Nanobody substitutions at the surface of an acyl carrier protein phosphodiesterase

The surface to picture is mostly helical, with acidic side chains beside a hydrophobic patch and a loop that presents a phenylalanine. It belongs to an acyl carrier protein phosphodiesterase from Colwelliaceae, and our starting nanobody covered it with all three binding loops, CDR1, CDR2 and CDR3. Every structure and binding outcome here came from a computational prediction, and none was measured.

The target sequence: MGDFTKGVNLASLPKPIMRGIENHRFVDKFTDNHPEVRALKPLLSDKRRRFYAIISDVVFDHFLVNHWQQFSAQSFTQFSQYSYRQLELSVDLMPEKMRYMVERMIAQDWLSSYADIANTGRAIDSISKRIRFDNHLAGAIVEVEQHYRQYEQVFLTFFPQLVIQVKKQNIEL

The starting nanobody: QLQLVESGGGLVQAGGSMRLSCAASRNLLRYLVGWHRQAPGKQRELVAKIIGEDTDYADSVKGRFTISRDNTKNTVYLQMNSLKVEDTAVYYCAAENLLFPFAYWGQGTQVTVSS

Residues are numbered sequentially along each chain, without an antibody numbering scheme. Every substitution was made in the nanobody, and each design was compared with the best one up to that point, which I'll call the parent sequence.

Design 1. We begin in CDR1 with p.Leu29Arg, which the calculation strongly disfavored. The leucine had rested against Ala53, in a helix of the target, and with arginine there the nanobody could not be placed reliably. An alanine offers only a small nonpolar surface, so the likely trouble was trading a well-matched hydrophobic partner for a long, charged one.

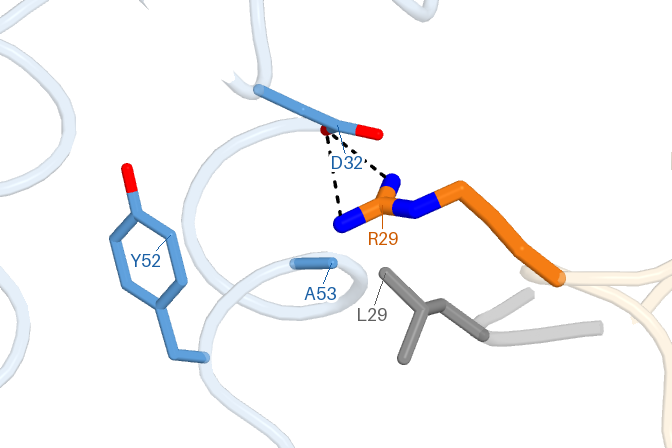
The p.Leu29Arg site, with the old side chain in gray, the new one in orange, and target residues Asp32, Tyr52 and Ala53 in blue. In every panel, a dashed line is a polar contact in that particular model; the text follows the consensus of the predictions, so the two can differ.

Design 2. Further along CDR1, p.Leu32Phe was heavily disfavored. Leu32 had lain against the target's loop residue Phe133, and the variant gave no trustworthy bound structure. You might expect two aromatic rings to get along, but phenylalanine is larger and flatter than leucine, and this spot may have lacked room for it.

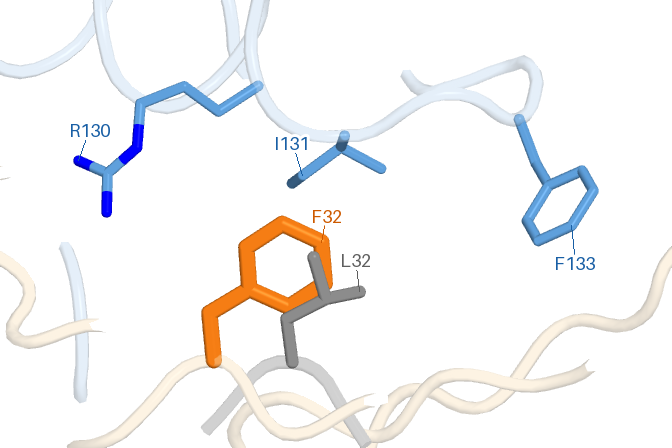
The p.Leu32Phe substitution beside target residues Arg130, Ile131 and Phe133.

Design 3. In CDR2, p.Asp56Tyr was favored by the calculation and became the parent sequence. Both the aspartate and the tyrosine lay against target Phe133, but an aromatic ring is plausibly a better neighbor for it than a carboxylate, which prefers water. The nanobody also shifted, bringing its Asp54 against target His136 and its Pro101 against target Lys97, so the benefit may have extended beyond the substituted position.

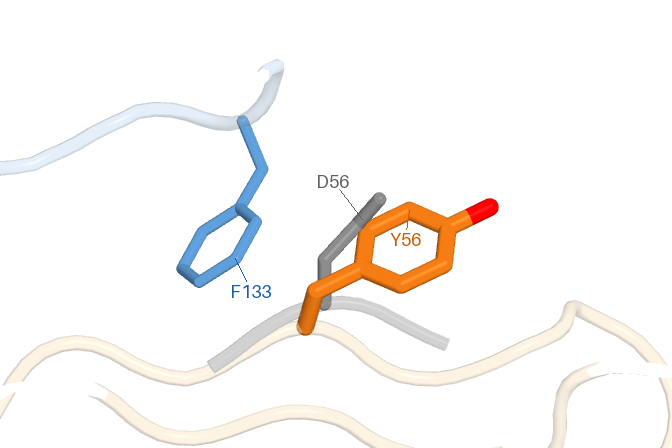
The p.Asp56Tyr substitution with target Phe133.

Design 4. Back in CDR1, the calculation disfavored p.Asn27Tyr by a wide margin. Asn27 had formed a hydrogen bond with target Asp32, and with tyrosine the binding arrangement became uncertain. Tyrosine can donate a hydrogen bond too, but its hydroxyl sits at the far end of a bulky ring, probably out of position to replace the short amide.

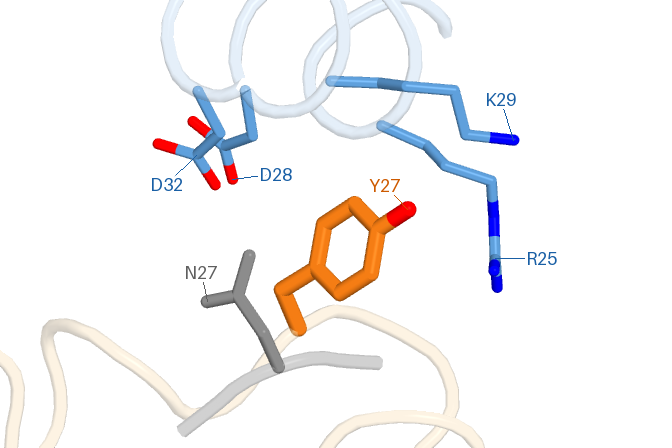
The p.Asn27Tyr substitution near target residues Arg25, Asp28, Lys29 and Asp32.

Design 5. The CDR1 substitution p.Leu29Ser was strongly disfavored. The leucine that had covered target Ala53 gave way to a small polar residue, and no dependable complex emerged. Put this beside the arginine result: a larger and a smaller side chain both fared badly, which suggests that the loss of leucine's hydrophobic surface was the common cause.

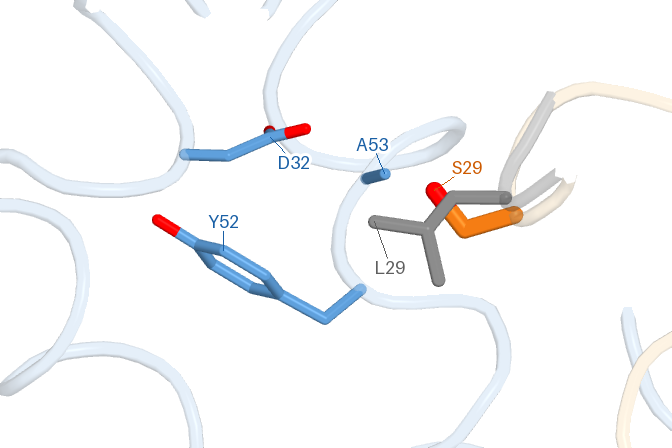
The p.Leu29Ser substitution with target residues Asp32, Tyr52 and Ala53.

Design 6. Now to CDR3, where p.Phe100Ser was favored and joined Tyr56 in the parent sequence. The phenylalanine had found no consistent partner on the target, and the serine only grazed target Arg130. The nanobody moved, and its Pro101 lost contact with target Lys97. These contacts hardly explain the gain, although removing a large, unengaged ring may have let the loop settle more comfortably.

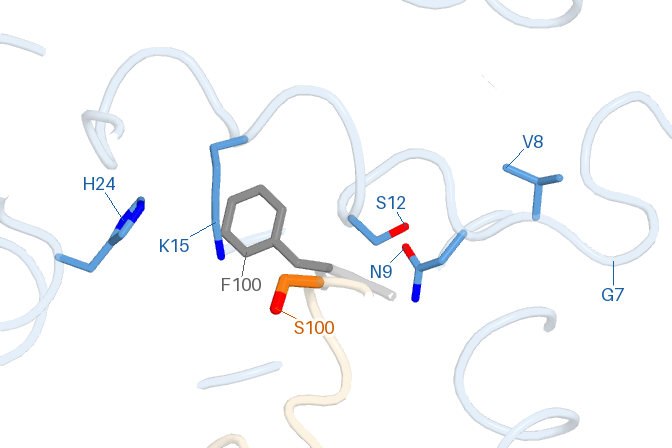
The p.Phe100Ser substitution, with target residues including Val8, Asn9, Ser12 and Lys15.

Design 7. The pair p.Asn27Lys/p.Leu99His, spanning CDR1 and CDR3, was sharply disfavored by the calculation. Where Asn27 had hydrogen-bonded to target Asp32, the lysine reached that residue's backbone and target Asn33, but it also brought a positive charge close to target Arg38. Leu99 had leaned on target Asp57, whereas the histidine merely brushed Asp57, Val58 and Ile127. New contacts, from binder Gln1 to target Arg25 and binder Ile51 to target Ile54, did not compensate. Charge repulsion, looser packing or both could have been responsible.

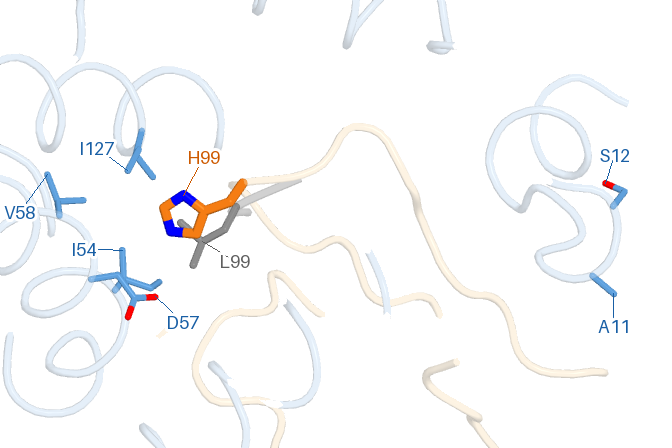
The p.Leu99His substitution, with target residues including Ile54, Asp57, Val58 and Ile127.

Design 8. With p.Phe102Leu in CDR3, the calculation was indifferent, and the parent sequence stayed. Phe102 had met target Leu10 and Met98 in the starting complex, but by now it had no lasting contact. Leucine found none either, although the nanobody shifted. Presumably there was little at this position to lose.

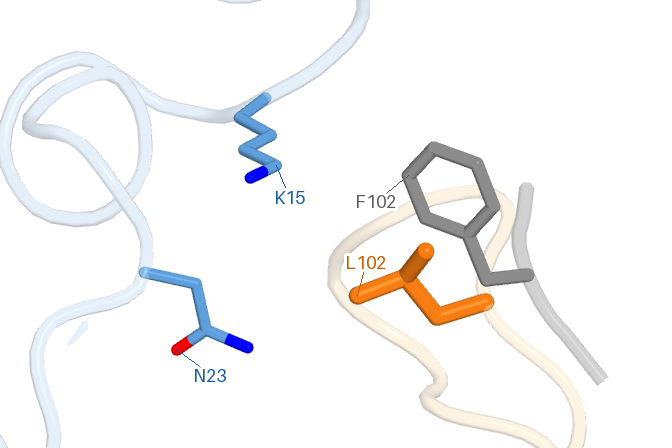
The p.Phe102Leu substitution with target residues Lys15 and Asn23.

Design 9. Next door, p.Ala103Asp was neither favored nor disfavored, and it was not kept. The alanine had made no regular contact, and the aspartate just skimmed Phe4, Thr5 and Lys6 near the target's amino terminus. Despite the nearby lysine, no salt bridge appeared, so the added charge seemed to have little to do.

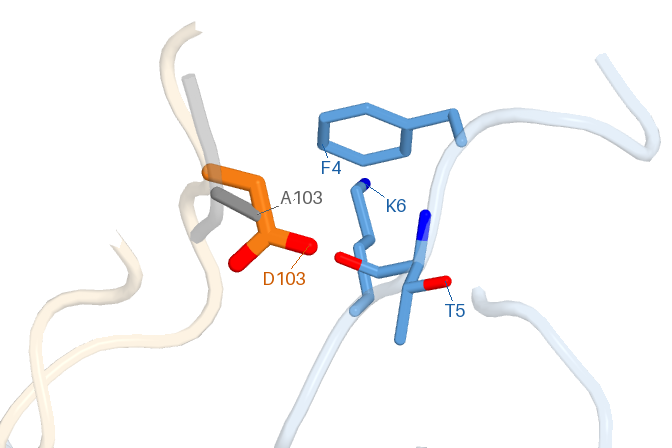
The p.Ala103Asp substitution beside target residues Phe4, Thr5 and Lys6.

Design 10. Combining CDR2 and CDR3 changes, p.Tyr56Phe/p.Ser100Thr came out level with the parent sequence, which was retained. Phenylalanine preserved the contact with target Phe133. At position 100, a faint touch on target Arg130 became a faint touch on target Phe4 as the nanobody repositioned. Unless the two effects canceled, the ring at position 56 appeared to matter more than its hydroxyl.

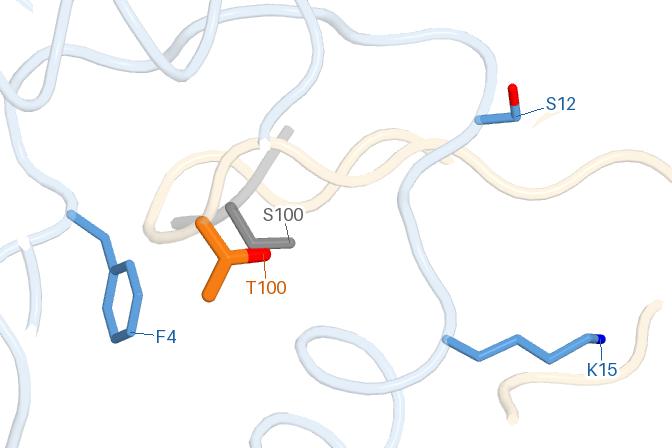
The p.Ser100Thr substitution with target residues Phe4, Ser12 and Lys15.

Design 11. Another pairing of CDR2 and CDR3, p.Ile51Ala/p.Phe102Tyr, was favored by the calculation, and both substitutions entered the parent sequence. Ile51 had contacted target Phe51, Ile131 and Phe133, and the alanine kept Phe51 and Ile131. Tyr102 lightly touched target Asp3 and Met98, where the phenylalanine had been unengaged. As the nanobody resettled, the backbone of its Asn97 gained a hydrogen bond to target Arg130 and its Leu99 met target Ile127, although framework Arg69 approached the similarly charged target Arg50. A smaller residue at binder position 51 may have let CDR3 seat better, but neither substitution was tested alone.

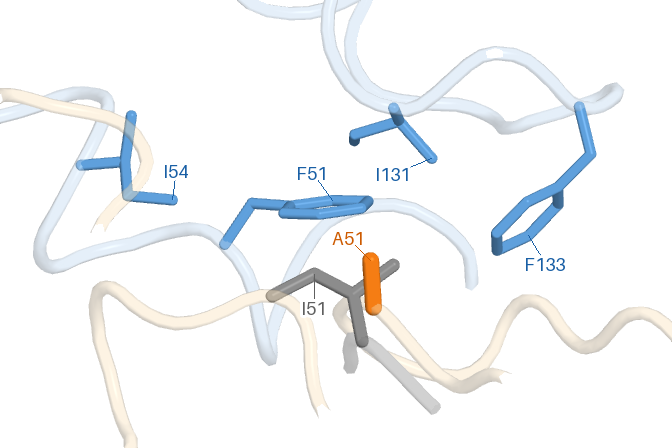
The p.Ile51Ala substitution among target residues Phe51, Ile54, Ile131 and Phe133.

Design 12. Returning to CDR1, p.Arg30Ser was strongly disfavored. Consider what Arg30 had been doing: it lay along target Asp28, Ala53 and Ile54, and it formed salt bridges with target Asp28, Asp32 and Asp57. With serine, the prediction settled on no convincing complex. Serine has neither the reach nor the charge to serve that acidic cluster, which probably explains the loss.

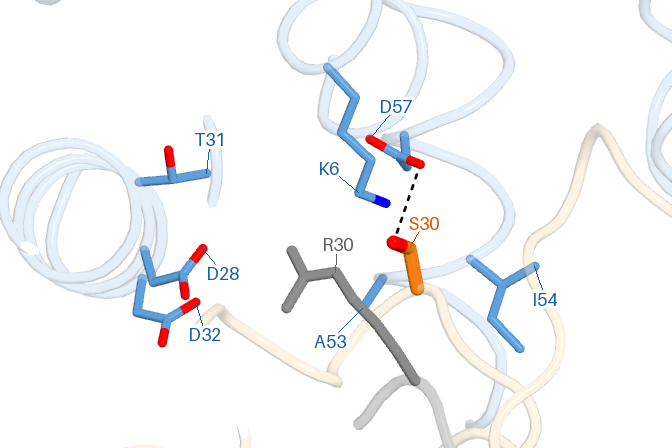
The p.Arg30Ser substitution, with target residues including Asp28, Asp32, Ile54 and Asp57.

Design 13. The CDR1 substitution p.Arg26Lys made no appreciable difference to the calculation and was not carried forward. Arg26 had sat near target Arg25, positive beside positive, while the lysine had no persistent target contact. Binder Arg30, however, lost its salt bridge to target Asp28. Relief in one place may have offset a loss in another, or both may have been minor.

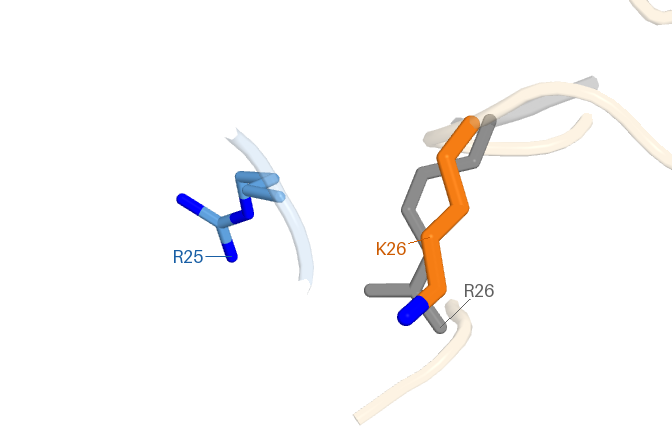
The p.Arg26Lys substitution with target Arg25.

Design 14. In the same loop, the calculation heavily disfavored p.Arg30Asn. The arginine had tied CDR1 to target Asp28, Asp32 and Asp57, and without it the nanobody again had no well-defined placement. Asparagine can donate hydrogen bonds, but it is short and neutral. Together with the serine result, this suggested that polarity alone could not stand in for a long, positive side chain.

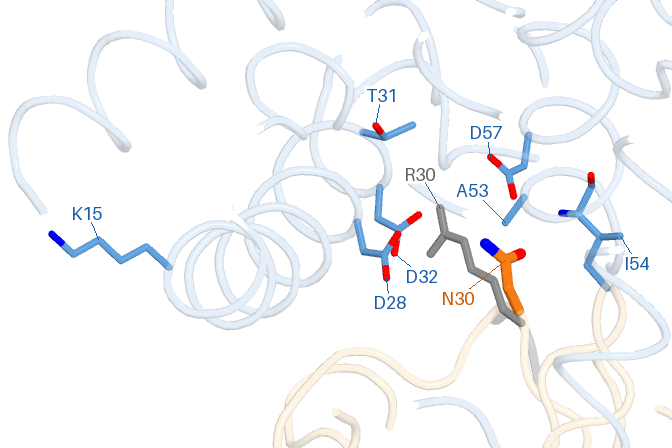
The p.Arg30Asn substitution, with target residues including Asp28, Thr31, Asp32 and Asp57.

Design 15. The CDR2 and CDR3 combination p.Tyr56Ala/p.Leu98Phe was disfavored by a large margin. Ala56 still met target Phe133, though with much less surface to offer. Leu98 had nestled against target Ile54 and Ile131; phenylalanine kept those, added target Phe51 and Ile127, and preserved the backbone hydrogen bond to target Arg130. Around it, however, binder Arg30 lost target Ile54, binder Asn97 lost its bond to Arg130, and binder Leu99 moved from target Asp57 to Ile54. The larger ring may have displaced its neighbors, but losing the tyrosine could equally have contributed.

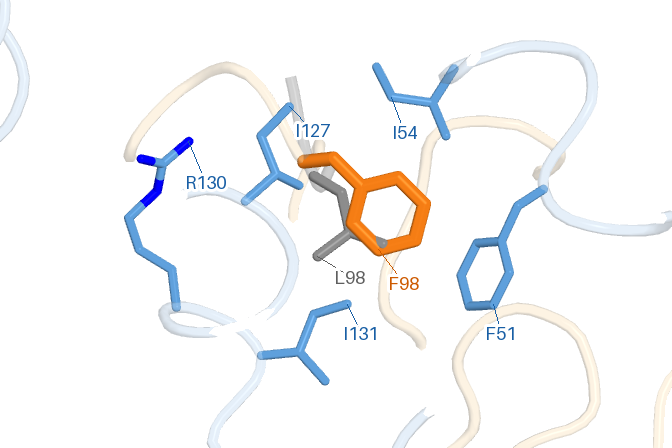
The p.Leu98Phe substitution among target residues Phe51, Ile54, Ile127, Arg130 and Ile131.

Design 16. Two adjacent CDR3 substitutions, p.Asn97Ile/p.Leu98Asp, were strongly disfavored together. Both original residues had hydrogen-bonded to target Arg130 through their backbones, and the variant yielded no reliable bound arrangement. Aspartate would put a charge where leucine had met target Ile54 and Ile131, a likely penalty. The branched isoleucine might also have disturbed the loop's backbone, and we cannot separate the two effects.

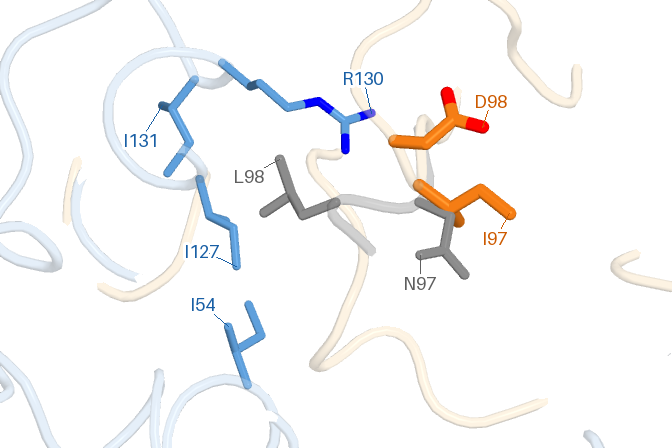
The p.Asn97Ile/p.Leu98Asp variant laid onto the earlier design's pose, with target residues Ile54, Ile127, Arg130 and Ile131.

Design 17. For p.Ser100Gly/p.Tyr102Phe, also in CDR3, the calculation showed no real preference, so the parent sequence stood. Ser100 had by now acquired a backbone hydrogen bond to target Arg130, and glycine kept it, as you might expect of a bond that needs no side chain. Position 102 exchanged glancing contacts with target Asp3 and Met98 for packing against target Met1. Neither hydroxyl appeared essential.

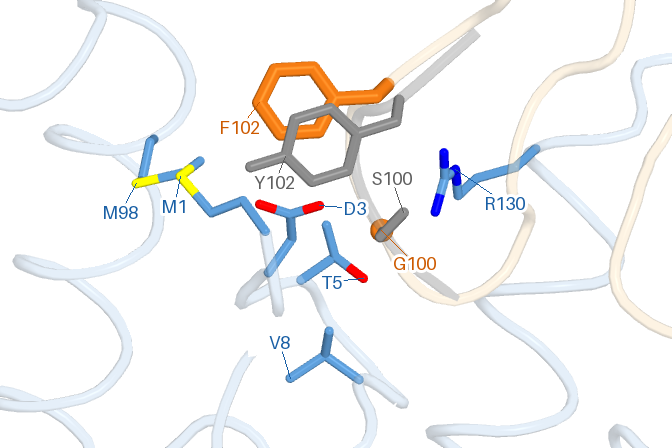
The p.Ser100Gly/p.Tyr102Phe pair, with target residues including Met1, Asp3, Met98 and Arg130.

Design 18. The single CDR3 substitution p.Leu98Gln was sharply disfavored. Glutamine kept the backbone hydrogen bond to target Arg130, but it lay against target Ile127 instead of Ile54 and Ile131. The nanobody shifted, with effects as far away as CDR1: its Arg26 left target Arg25 for His24 and Asp28, its Asn27 lost the bond to target Asp32, and its Arg30 no longer lay along target Asp28. A polar amide apparently could not hold the hydrophobic patch as leucine had.

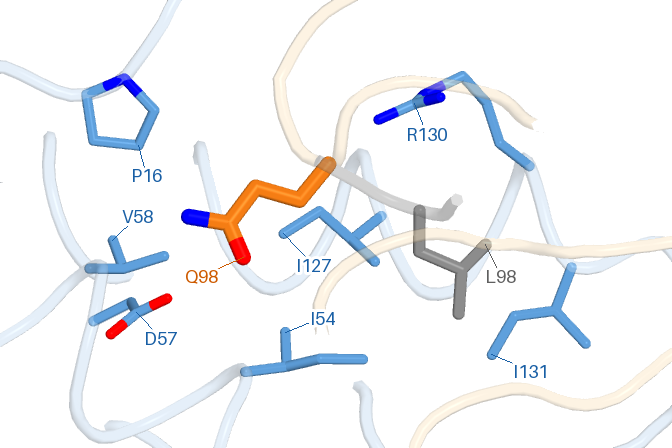
The p.Leu98Gln substitution, with target residues including Ile54, Ile127, Arg130 and Ile131.

The best of the series was therefore design 11, carrying p.Ile51Ala/p.Asp56Tyr/p.Phe100Ser/p.Phe102Tyr. The calculation strongly favored it over the starting nanobody, and its interface was predicted with confidence.

Its sequence: QLQLVESGGGLVQAGGSMRLSCAASRNLLRYLVGWHRQAPGKQRELVAKIAGEDTYYADSVKGRFTISRDNTKNTVYLQMNSLKVEDTAVYYCAAENLLSPYAYWGQGTQVTVSS

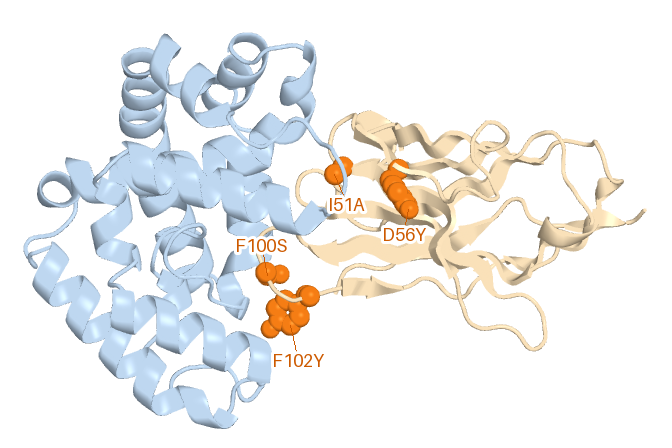
The whole final complex, with the target in pale blue, the nanobody in pale orange, and the side chains that differ from the start as orange spheres.

So what did this target want from a binder? In CDR1, the predictions favored a long, positive Arg30 facing the target's Asp28, Asp32 and Asp57, with a compact hydrogen-bonding Asn27 beside it. They favored leucines on the nonpolar surfaces: Leu29 against target Tyr52 and Ala53, Leu32 against target Ile131 and Phe133, and Leu98 against target Ile54 and Ile131. At binder position 56, they favored an aromatic ring next to target Phe133.

In the best design, the CDR3 backbone at positions 97, 98 and 100 engaged target Arg130, and small side chains suited position 100. Alanine at binder position 51 and leucine at 99 also featured, though both were tested only in paired changes. Salt bridges from binder Glu53 to target Arg50 and binder Glu96 to target Arg130, and hydrogen bonds from binder Asp54 to target His136, were modelled but never probed. Binder positions 26, 102 and 103 tolerated the changes tried.

The predictions argued against shortening and neutralizing Arg30, putting polar or charged residues at binder positions 29 or 98, and placing bulky rings at 27, 32 or 100. On the whole, they favored side chains that matched the local surface while leaving their neighbors' main contacts intact.